The target is a PARP catalytic domain-containing protein from Fusarium, and the sequence shown may be a single domain of it. The site spans helices, strands and loops, with a hydrophobic patch bordered by acidic and basic side chains. The binder is a helical minibinder of 89 residues that meets the site with its first and third helices. All structures and binding effects described here are computed, and none has been measured.

Target sequence: MEFQSQKDADIHREVYRHMKPSMIDGIELVTKNHIYRDRIEKLFVDGWRDTTKTSSIKCIYLHTQRAKELVDYLRRGEASVLFHGTQRACHVGDRDHPLRVCNNVECRLCGILRDGFKLDRAGSKGMFGPGIYTTDVSSKADKFVMNHHMRSKMHVMLLCAVLPGRSEKLYRADRERRGPSTGYQSVEGAVFAEGGALKYPEIVLYSENRVVPFGMIVYTRKGWKPL

Starting binder sequence: LSKKEQESDKRSLKKALKALENEMLANGVSSKEAKKIIKAYKKGLEKLNEYIANAKSSAERRKYRRKSLVLFMVLAVRVQDAIEEVAAQ

In silico complex, binder last:
Amino acid sequence: MEFQSQKDADIHREVYRHMKPSMIDGIELVTKNHIYRDRIEKLFVDGWRDTTKTSSIKCIYLHTQRAKELVDYLRRGEASVLFHGTQRACHVGDRDHPLRVCNNVECRLCGILRDGFKLDRAGSKGMFGPGIYTTDVSSKADKFVMNHHMRSKMHVMLLCAVLPGRSEKLYRADRERRGPSTGYQSVEGAVFAEGGALKYPEIVLYSENRVVPFGMIVYTRKGWKPL
Amino acid sequence: LSKKEQESDKRSLKKALKALENEMLANGVSSKEAKKIIKAYKKGLEKLNEYIANAKSSAERRKYRRKSLVLFMVLAVRVQDAIEEVAAQ
């Protein structure tokens, strides 16, 4: 899998592979010369807003099992690219381990990669009720990135395409909420500078068909503190 | 971005756009249609770069950078659609 593959990268191949539905199974390395590599790195670095900790990207992978959903989202227009942090209980993404989605029920990361986001698996602790929480602030998503019952210096954050539709902006917690108000398709939490209750922004989806994972960012970090 | 990083990014993008144009031509898309698709992307990117340069906040800049990635992903879909349209003839 390693960096002899810089010569194996072909922007033509990677563009088509990423965009061709169902032709490509699994997870593929985004090499250093890949056009997506620089753009994804910029999003992650620009989104690392918490200066009490640091991160260093090691690998970026495209997750192509859901490529058909991704293409559909892009054709609808108004898609966004956001981060999601969750629990990993296997070595997927680690170098020198198979790039294979596991079947361990404790591995929420692989559950999402395999099955997509499922609302009945959503945590109940969110400020705006059970839902799928995303953010453009990678250091905020990092708070929820955990290696569960396994040791690794590597951490994995999901890169997702999101169709927020019309977002309802909320300024206070509403933990009993089960969805946006009528006429809206997502919730956006307002930050302190806007008069809201959040340090960093988040967008919450309450429909499984508005968020799809399409990539994984593998990184190391220093200064991370558990919740 | 530093000036050196900006120049490297421009060269990498130029190579990617040329490769996409050549792929369309190789699969029978007319030169006129291939150039139209590439031109639409370049125009959109120029607008987004203007918005990034004039952004009033970090949050606004991040928004436009996300839109820039999405614009490139949409280009890839349009390239594939053009090729499939020709193949369906």

Every change is made in the binder. Each mutant is built on and compared with the baseline, the highest-ranked design so far, which at first is the starting binder.

## Mutant 1

Changing Leu69 to Phe and Gln80 to Asn, both in helix 3, raises predicted affinity. Leu69 lies against target Arg39, Leu43 and Val81, and the larger ring keeps these partners while reaching target Tyr36, Ile40 and Phe214. Asn80 only grazes target Tyr16 and Lys20, where Gln80 rested. Fuller hydrophobic packing is a plausible cause, although the changes are not tested separately. Both enter the baseline.

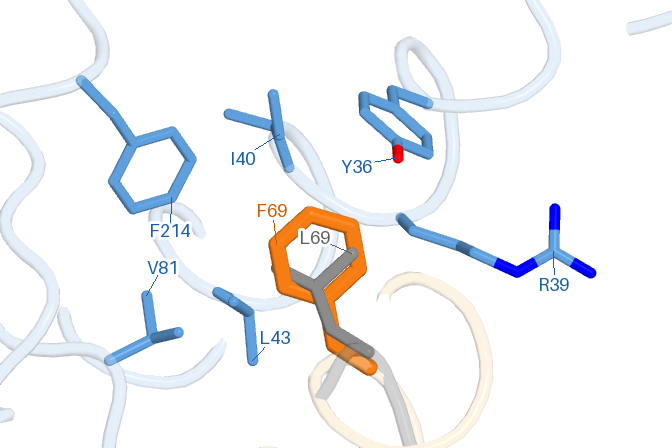
Leu69 to Phe, with the old side chain in gray, the new one in orange, and target Tyr36, Leu43, Val81 and Phe214 in blue. Each close-up shows one of several predicted models, with close polar atoms joined by dashes; the discussion ignores those that don't recur across predictions.

## Mutant 2

With Leu13 to Phe and Arg62 to Trp, predicted affinity falls sharply. In the baseline, Leu13 of helix 1 merely brushes target Arg39, whereas Arg62 of helix 3 lies against target Asp46 and forms a salt bridge with target Asp136. The mutant cannot be placed reliably on the target, so its contacts are unknown. Neither change is kept.

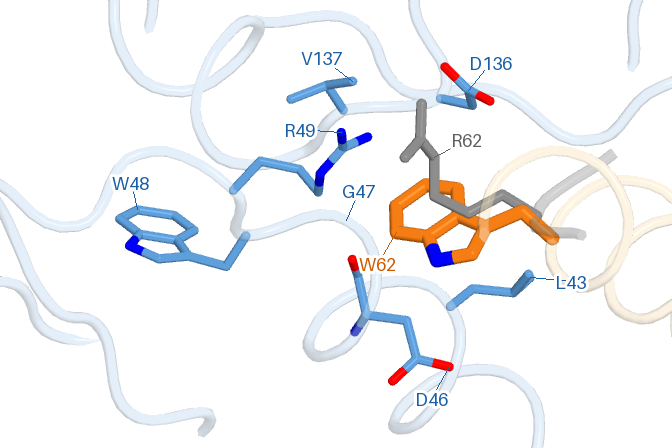
Arg62 to Trp, beside target Asp46, Arg49 and Asp136.

## Mutant 3

Arg62 to Asn, on its own, lowers predicted affinity. The short, neutral side chain only skims target Leu43, Asp46, Gly47, Arg49 and Asp136. It probably lacks the reach to replace the lost salt bridge with other interactions, and Arg62 stays.

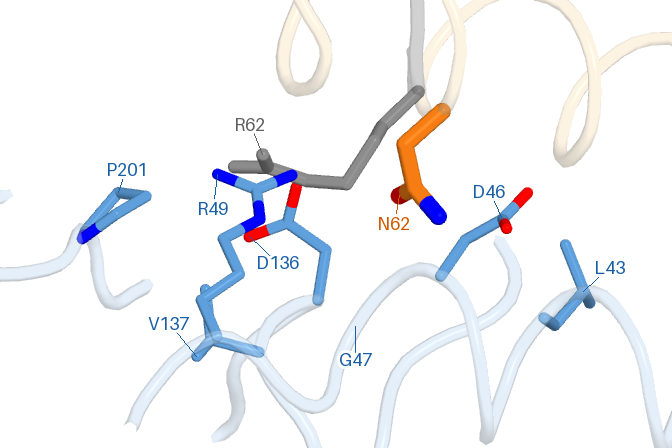
Arg62 to Asn, with target Leu43, Asp46, Arg49 and Asp136.

## Mutant 4

Predicted affinity falls steeply when Arg66 to Glu is paired with Phe72 to Met. Glu66 keeps a hydrogen bond to the backbone of target Val81 and adds one to target Ser80, but loses the salt bridge to target Asp136 and the packing against target Leu43 and Leu82. Met72 gives up target Ile35, and the binder shifts. Placing a negative charge near an aspartate may contribute to the fall. The pair is discarded.

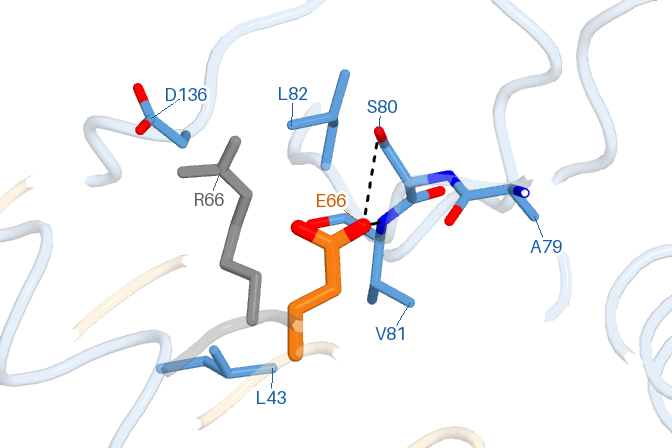
Arg66 to Glu, near target Ser80, Val81 and Asp136.

## Mutant 5

Phe72 to Pro with Val74 to Tyr brings a large fall in predicted affinity. Phe72 normally covers target Ile35, Tyr36 and Arg39, and Val74 touches target Leu74. No dependable complex emerges for the mutant. Proline lacks a backbone amide hydrogen and may disrupt helix 3, though the bulky tyrosine could also matter. The baseline stands.

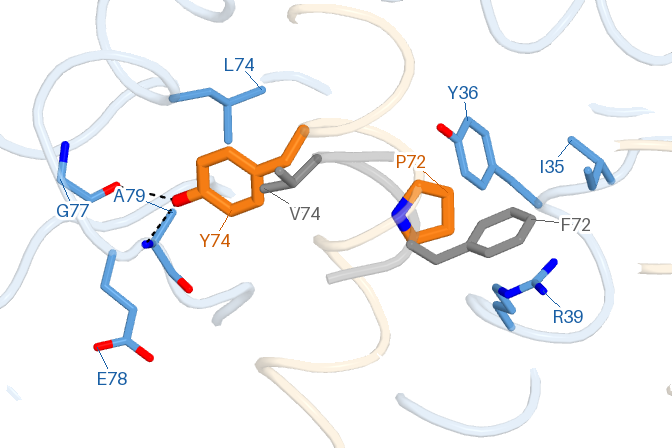
Phe72 to Pro and Val74 to Tyr, with target Ile35, Tyr36, Arg39 and Leu74.

## Mutant 6

On changing Ser68 to Asn and Val74 to Lys, predicted affinity rises. Ser68 has no lasting partner, whereas the longer Asn68 forms a hydrogen bond with target Arg39. Lys74 still rests on target Leu74, presumably through its hydrocarbon stem. Elsewhere on helix 3, Arg61 gains a salt bridge to target Asp46. The added polar contacts may explain the rise, but neither change can be credited alone. Both are carried forward.

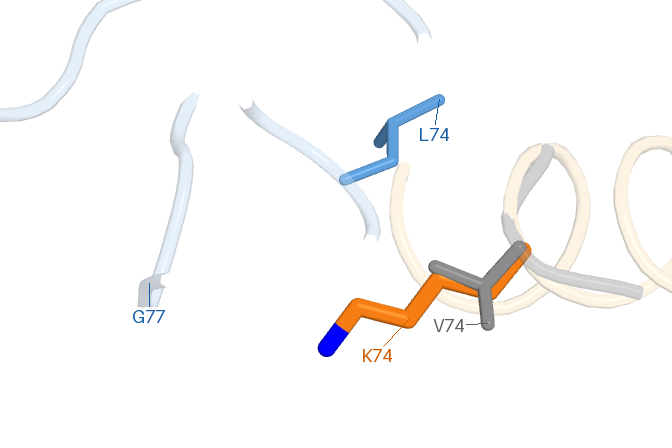
Val74 to Lys, beside target Leu74 and Gly77.

## Mutant 7

Arg62 to Tyr and Asp81 to Tyr leave predicted affinity about level. Their respective salt bridges to target Asp136 and Arg75 disappear, and Tyr81 finds no stable partner. The binder shifts, with Tyr62 lying against target Leu43, Gly47, Phe83 and Asp136 and hydrogen bonding to the backbone of target Val81. These contacts may offset the losses. The baseline is retained.

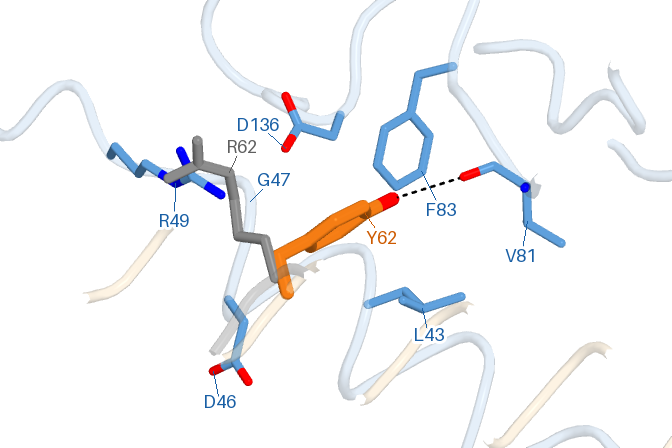
Arg62 to Tyr, among target Leu43, Val81, Phe83 and Asp136.

## Mutant 8

Combining Val70 to Tyr with Val77 to Arg sends predicted affinity far below the baseline. On helix 3, Val70 sits against target Ser80, and Val77 against target Val71, Leu74 and Arg75. The mutant's position is uncertain, so crowding by the larger side chains and repulsion from target Arg75 are only possibilities. Both valines stay.

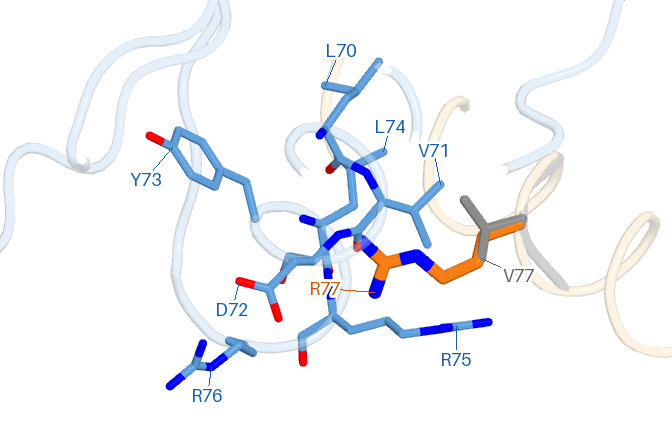
Val77 to Arg, overlaid on the baseline's pose, with target Val71, Leu74 and Arg75.

## Mutant 9

For Arg62 to Lys, predicted affinity falls sharply. Lysine remains near the like charge of target Arg49 but loses the salt bridge to target Asp136 and the packing against target Asp46, Asp136 and Val137. Binder Ser58 and Arg61 also lose their bonds to target Arg49 and Asp46, respectively. Positive charge alone therefore seems insufficient here, and the longer arginine, with its broad guanidinium group, is kept.

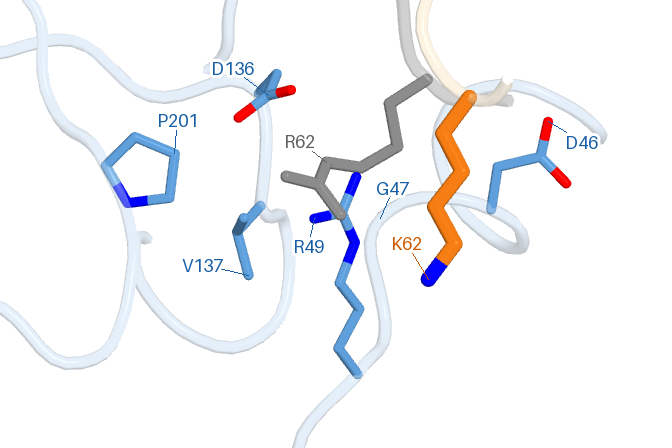
Arg62 to Lys, near target Asp46, Arg49, Asp136 and Val137.

## Mutant 10

Met73 to Asp together with Ala76 to Thr greatly lowers predicted affinity. In the baseline, Met73 nestles among target Tyr36, Leu74 and Phe214, and Ala76 meets the same tyrosine. The mutant has no trustworthy bound model. Burying a carboxylate in this hydrophobic patch is likely to be costly, although threonine may share the responsibility. Neither change is adopted.

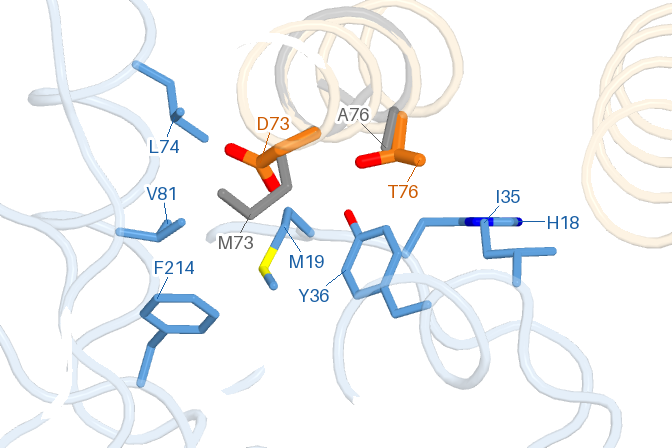
Met73 to Asp and Ala76 to Thr, overlaid on the baseline's pose, with target Tyr36, Leu74 and Phe214.

## Mutant 11

Predicted affinity rises with the single change Phe72 to Leu. Leucine releases target Ile35 but still packs against target Tyr36 and Arg39. On binder helix 1, Ser8 gains a hydrogen bond to target Lys42, and Ser12 gains one to target Arg39 along with packing against target Asp38. The smaller side chain may let that helix settle more closely. Leu72 joins the baseline.

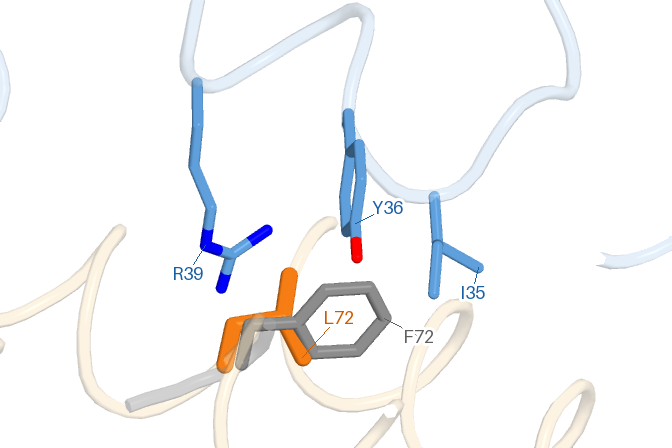
Phe72 to Leu, beside target Ile35, Tyr36 and Arg39.

## Mutant 12

Asn80 to Trp makes little difference to predicted affinity. Asn80 by now has no persistent contact, while tryptophan reaches target Tyr16, Lys20 and Pro21. The contacts do not explain why this extra packing brings no benefit. Asn80 remains.

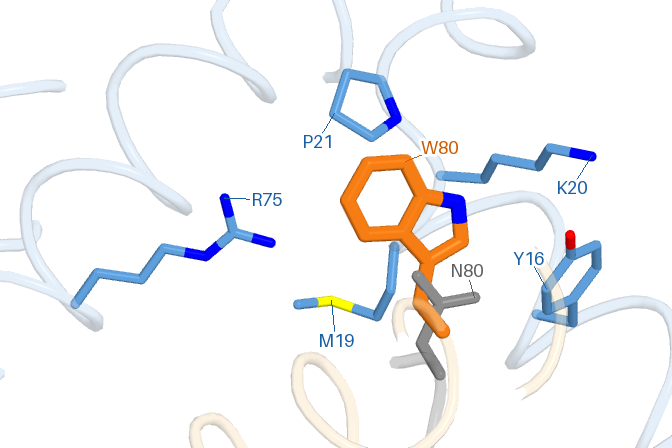
Asn80 to Trp, with target Tyr16, Lys20 and Pro21.

## Mutant 13

When Phe69 to Tyr accompanies Asn80 to Ile, predicted affinity falls. Tyr69 has the same neighbors as phenylalanine, and Ile80 picks up target Tyr16 and Met19. However, helix 1 loses its polar bonds to target Lys42 and Asp38. A hydroxyl may be poorly accommodated in the largely nonpolar pocket around position 69, though its effect is not isolated. The pair is set aside.

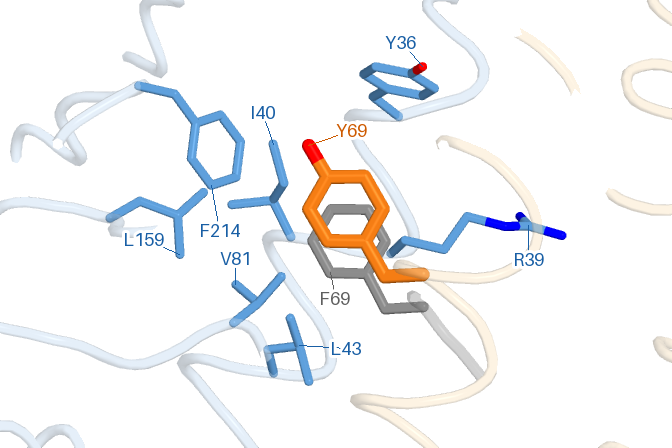
Phe69 to Tyr, among target Ile40, Leu43, Val81, Leu159 and Phe214.

## Mutant 14

Predicted affinity holds roughly steady with Phe69 to Met and Leu72 to Val. Methionine retains the ring's partners except target Phe214, and Val72 still meets target Tyr36 and Arg39. A flexible hydrophobic chain appears able to fill much of the same pocket. The baseline is unchanged.

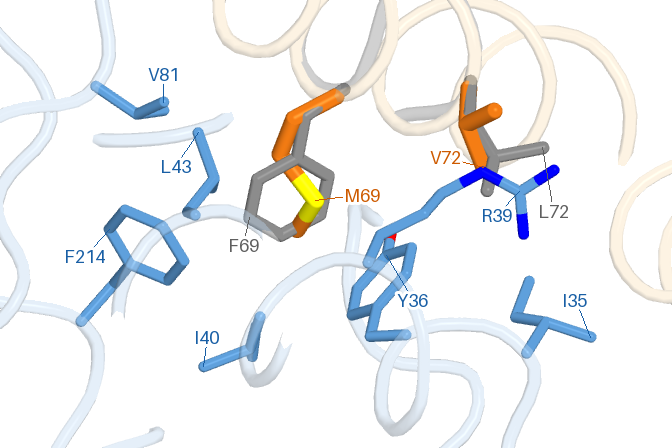
Phe69 to Met and Leu72 to Val, with target Tyr36, Arg39, Ile40 and Phe214.

## Mutant 15

Leu72 to Val with Ala76 to Val gives much the same predicted affinity. Both positions keep their packing against target Tyr36, and Val72 also keeps target Arg39, suggesting that this surface tolerates modest differences in aliphatic size. Neither change is taken forward.

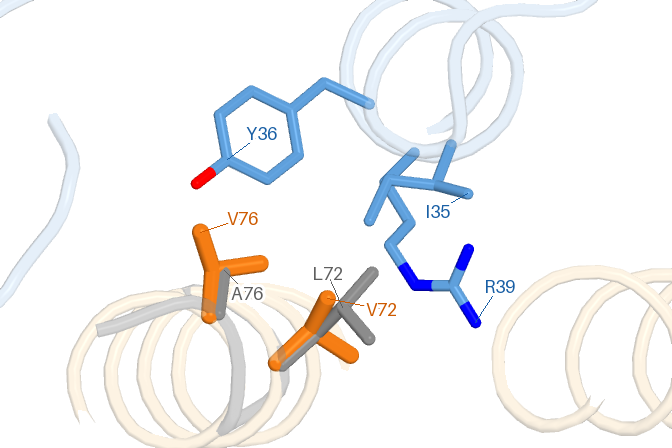
Leu72 to Val and Ala76 to Val, near target Ile35, Tyr36 and Arg39.

## Mutant 16

After Asn27 to Arg in helix 1 and Asn80 to Gln, predicted affinity is essentially unaltered. Neither position holds a consistent target contact before or after, and the baseline stays. Since restoring Gln80 appears neutral here, Phe69 is the likelier source of the rise in mutant 1.

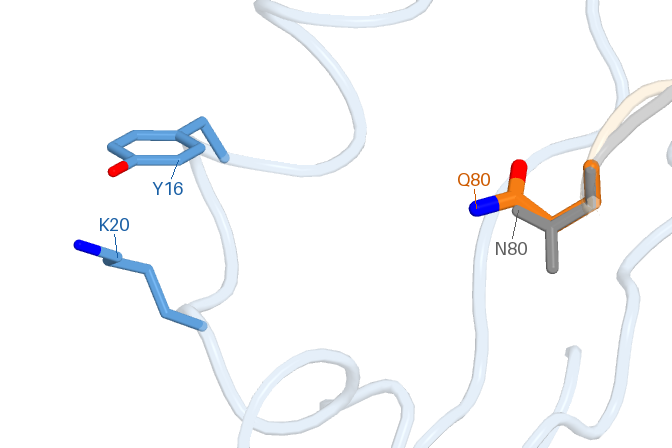
Asn80 to Gln, with target Tyr16 and Lys20.

## The final design and the target's preferences

Mutant 11 is the best design overall, with predicted affinity far above that of the starting binder and a confidently modelled interface. It carries Ser68 to Asn, Leu69 to Phe, Phe72 to Leu, Val74 to Lys and Gln80 to Asn.

Final binder sequence: LSKKEQESDKRSLKKALKALENEMLANGVSSKEAKKIIKAYKKGLEKLNEYIANAKSSAERRKYRRKNFVLLMKLAVRVNDAIEEVAAQ

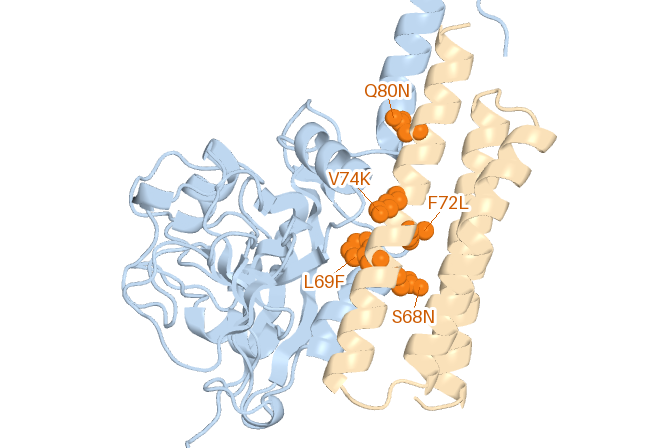
The whole final complex, with the target in pale blue, the binder in pale orange, and side chains that differ from the start as orange spheres.

The predictions favor a hydrophobic face on helix 3. At its center, Phe69, or possibly methionine, fills the pocket formed by target Tyr36, Ile40, Leu43 and Val81, with Met73 alongside. Aliphatic side chains suit the flanks: leucine or valine at 72, alanine or valine at 76, and valine at 70 and 77.

Around this face, the favored design has Arg61 and Arg65 paired with target Asp46, Arg62 and Arg66 paired with target Asp136, and Asn68, introduced with Lys74, hydrogen bonded to target Arg39. Position 62 seems to need a side chain that firmly engages the surface around target Asp136, as arginine does and tyrosine may. Extra bulk at position 80 offers no predicted gain.

The predictions argue directly against lysine or asparagine at 62. On the less certain evidence of paired changes, they also disfavor tryptophan at 62, acidic residues at 66 or 73, tyrosine at 69, proline within helix 3, and large side chains at 70 and 77.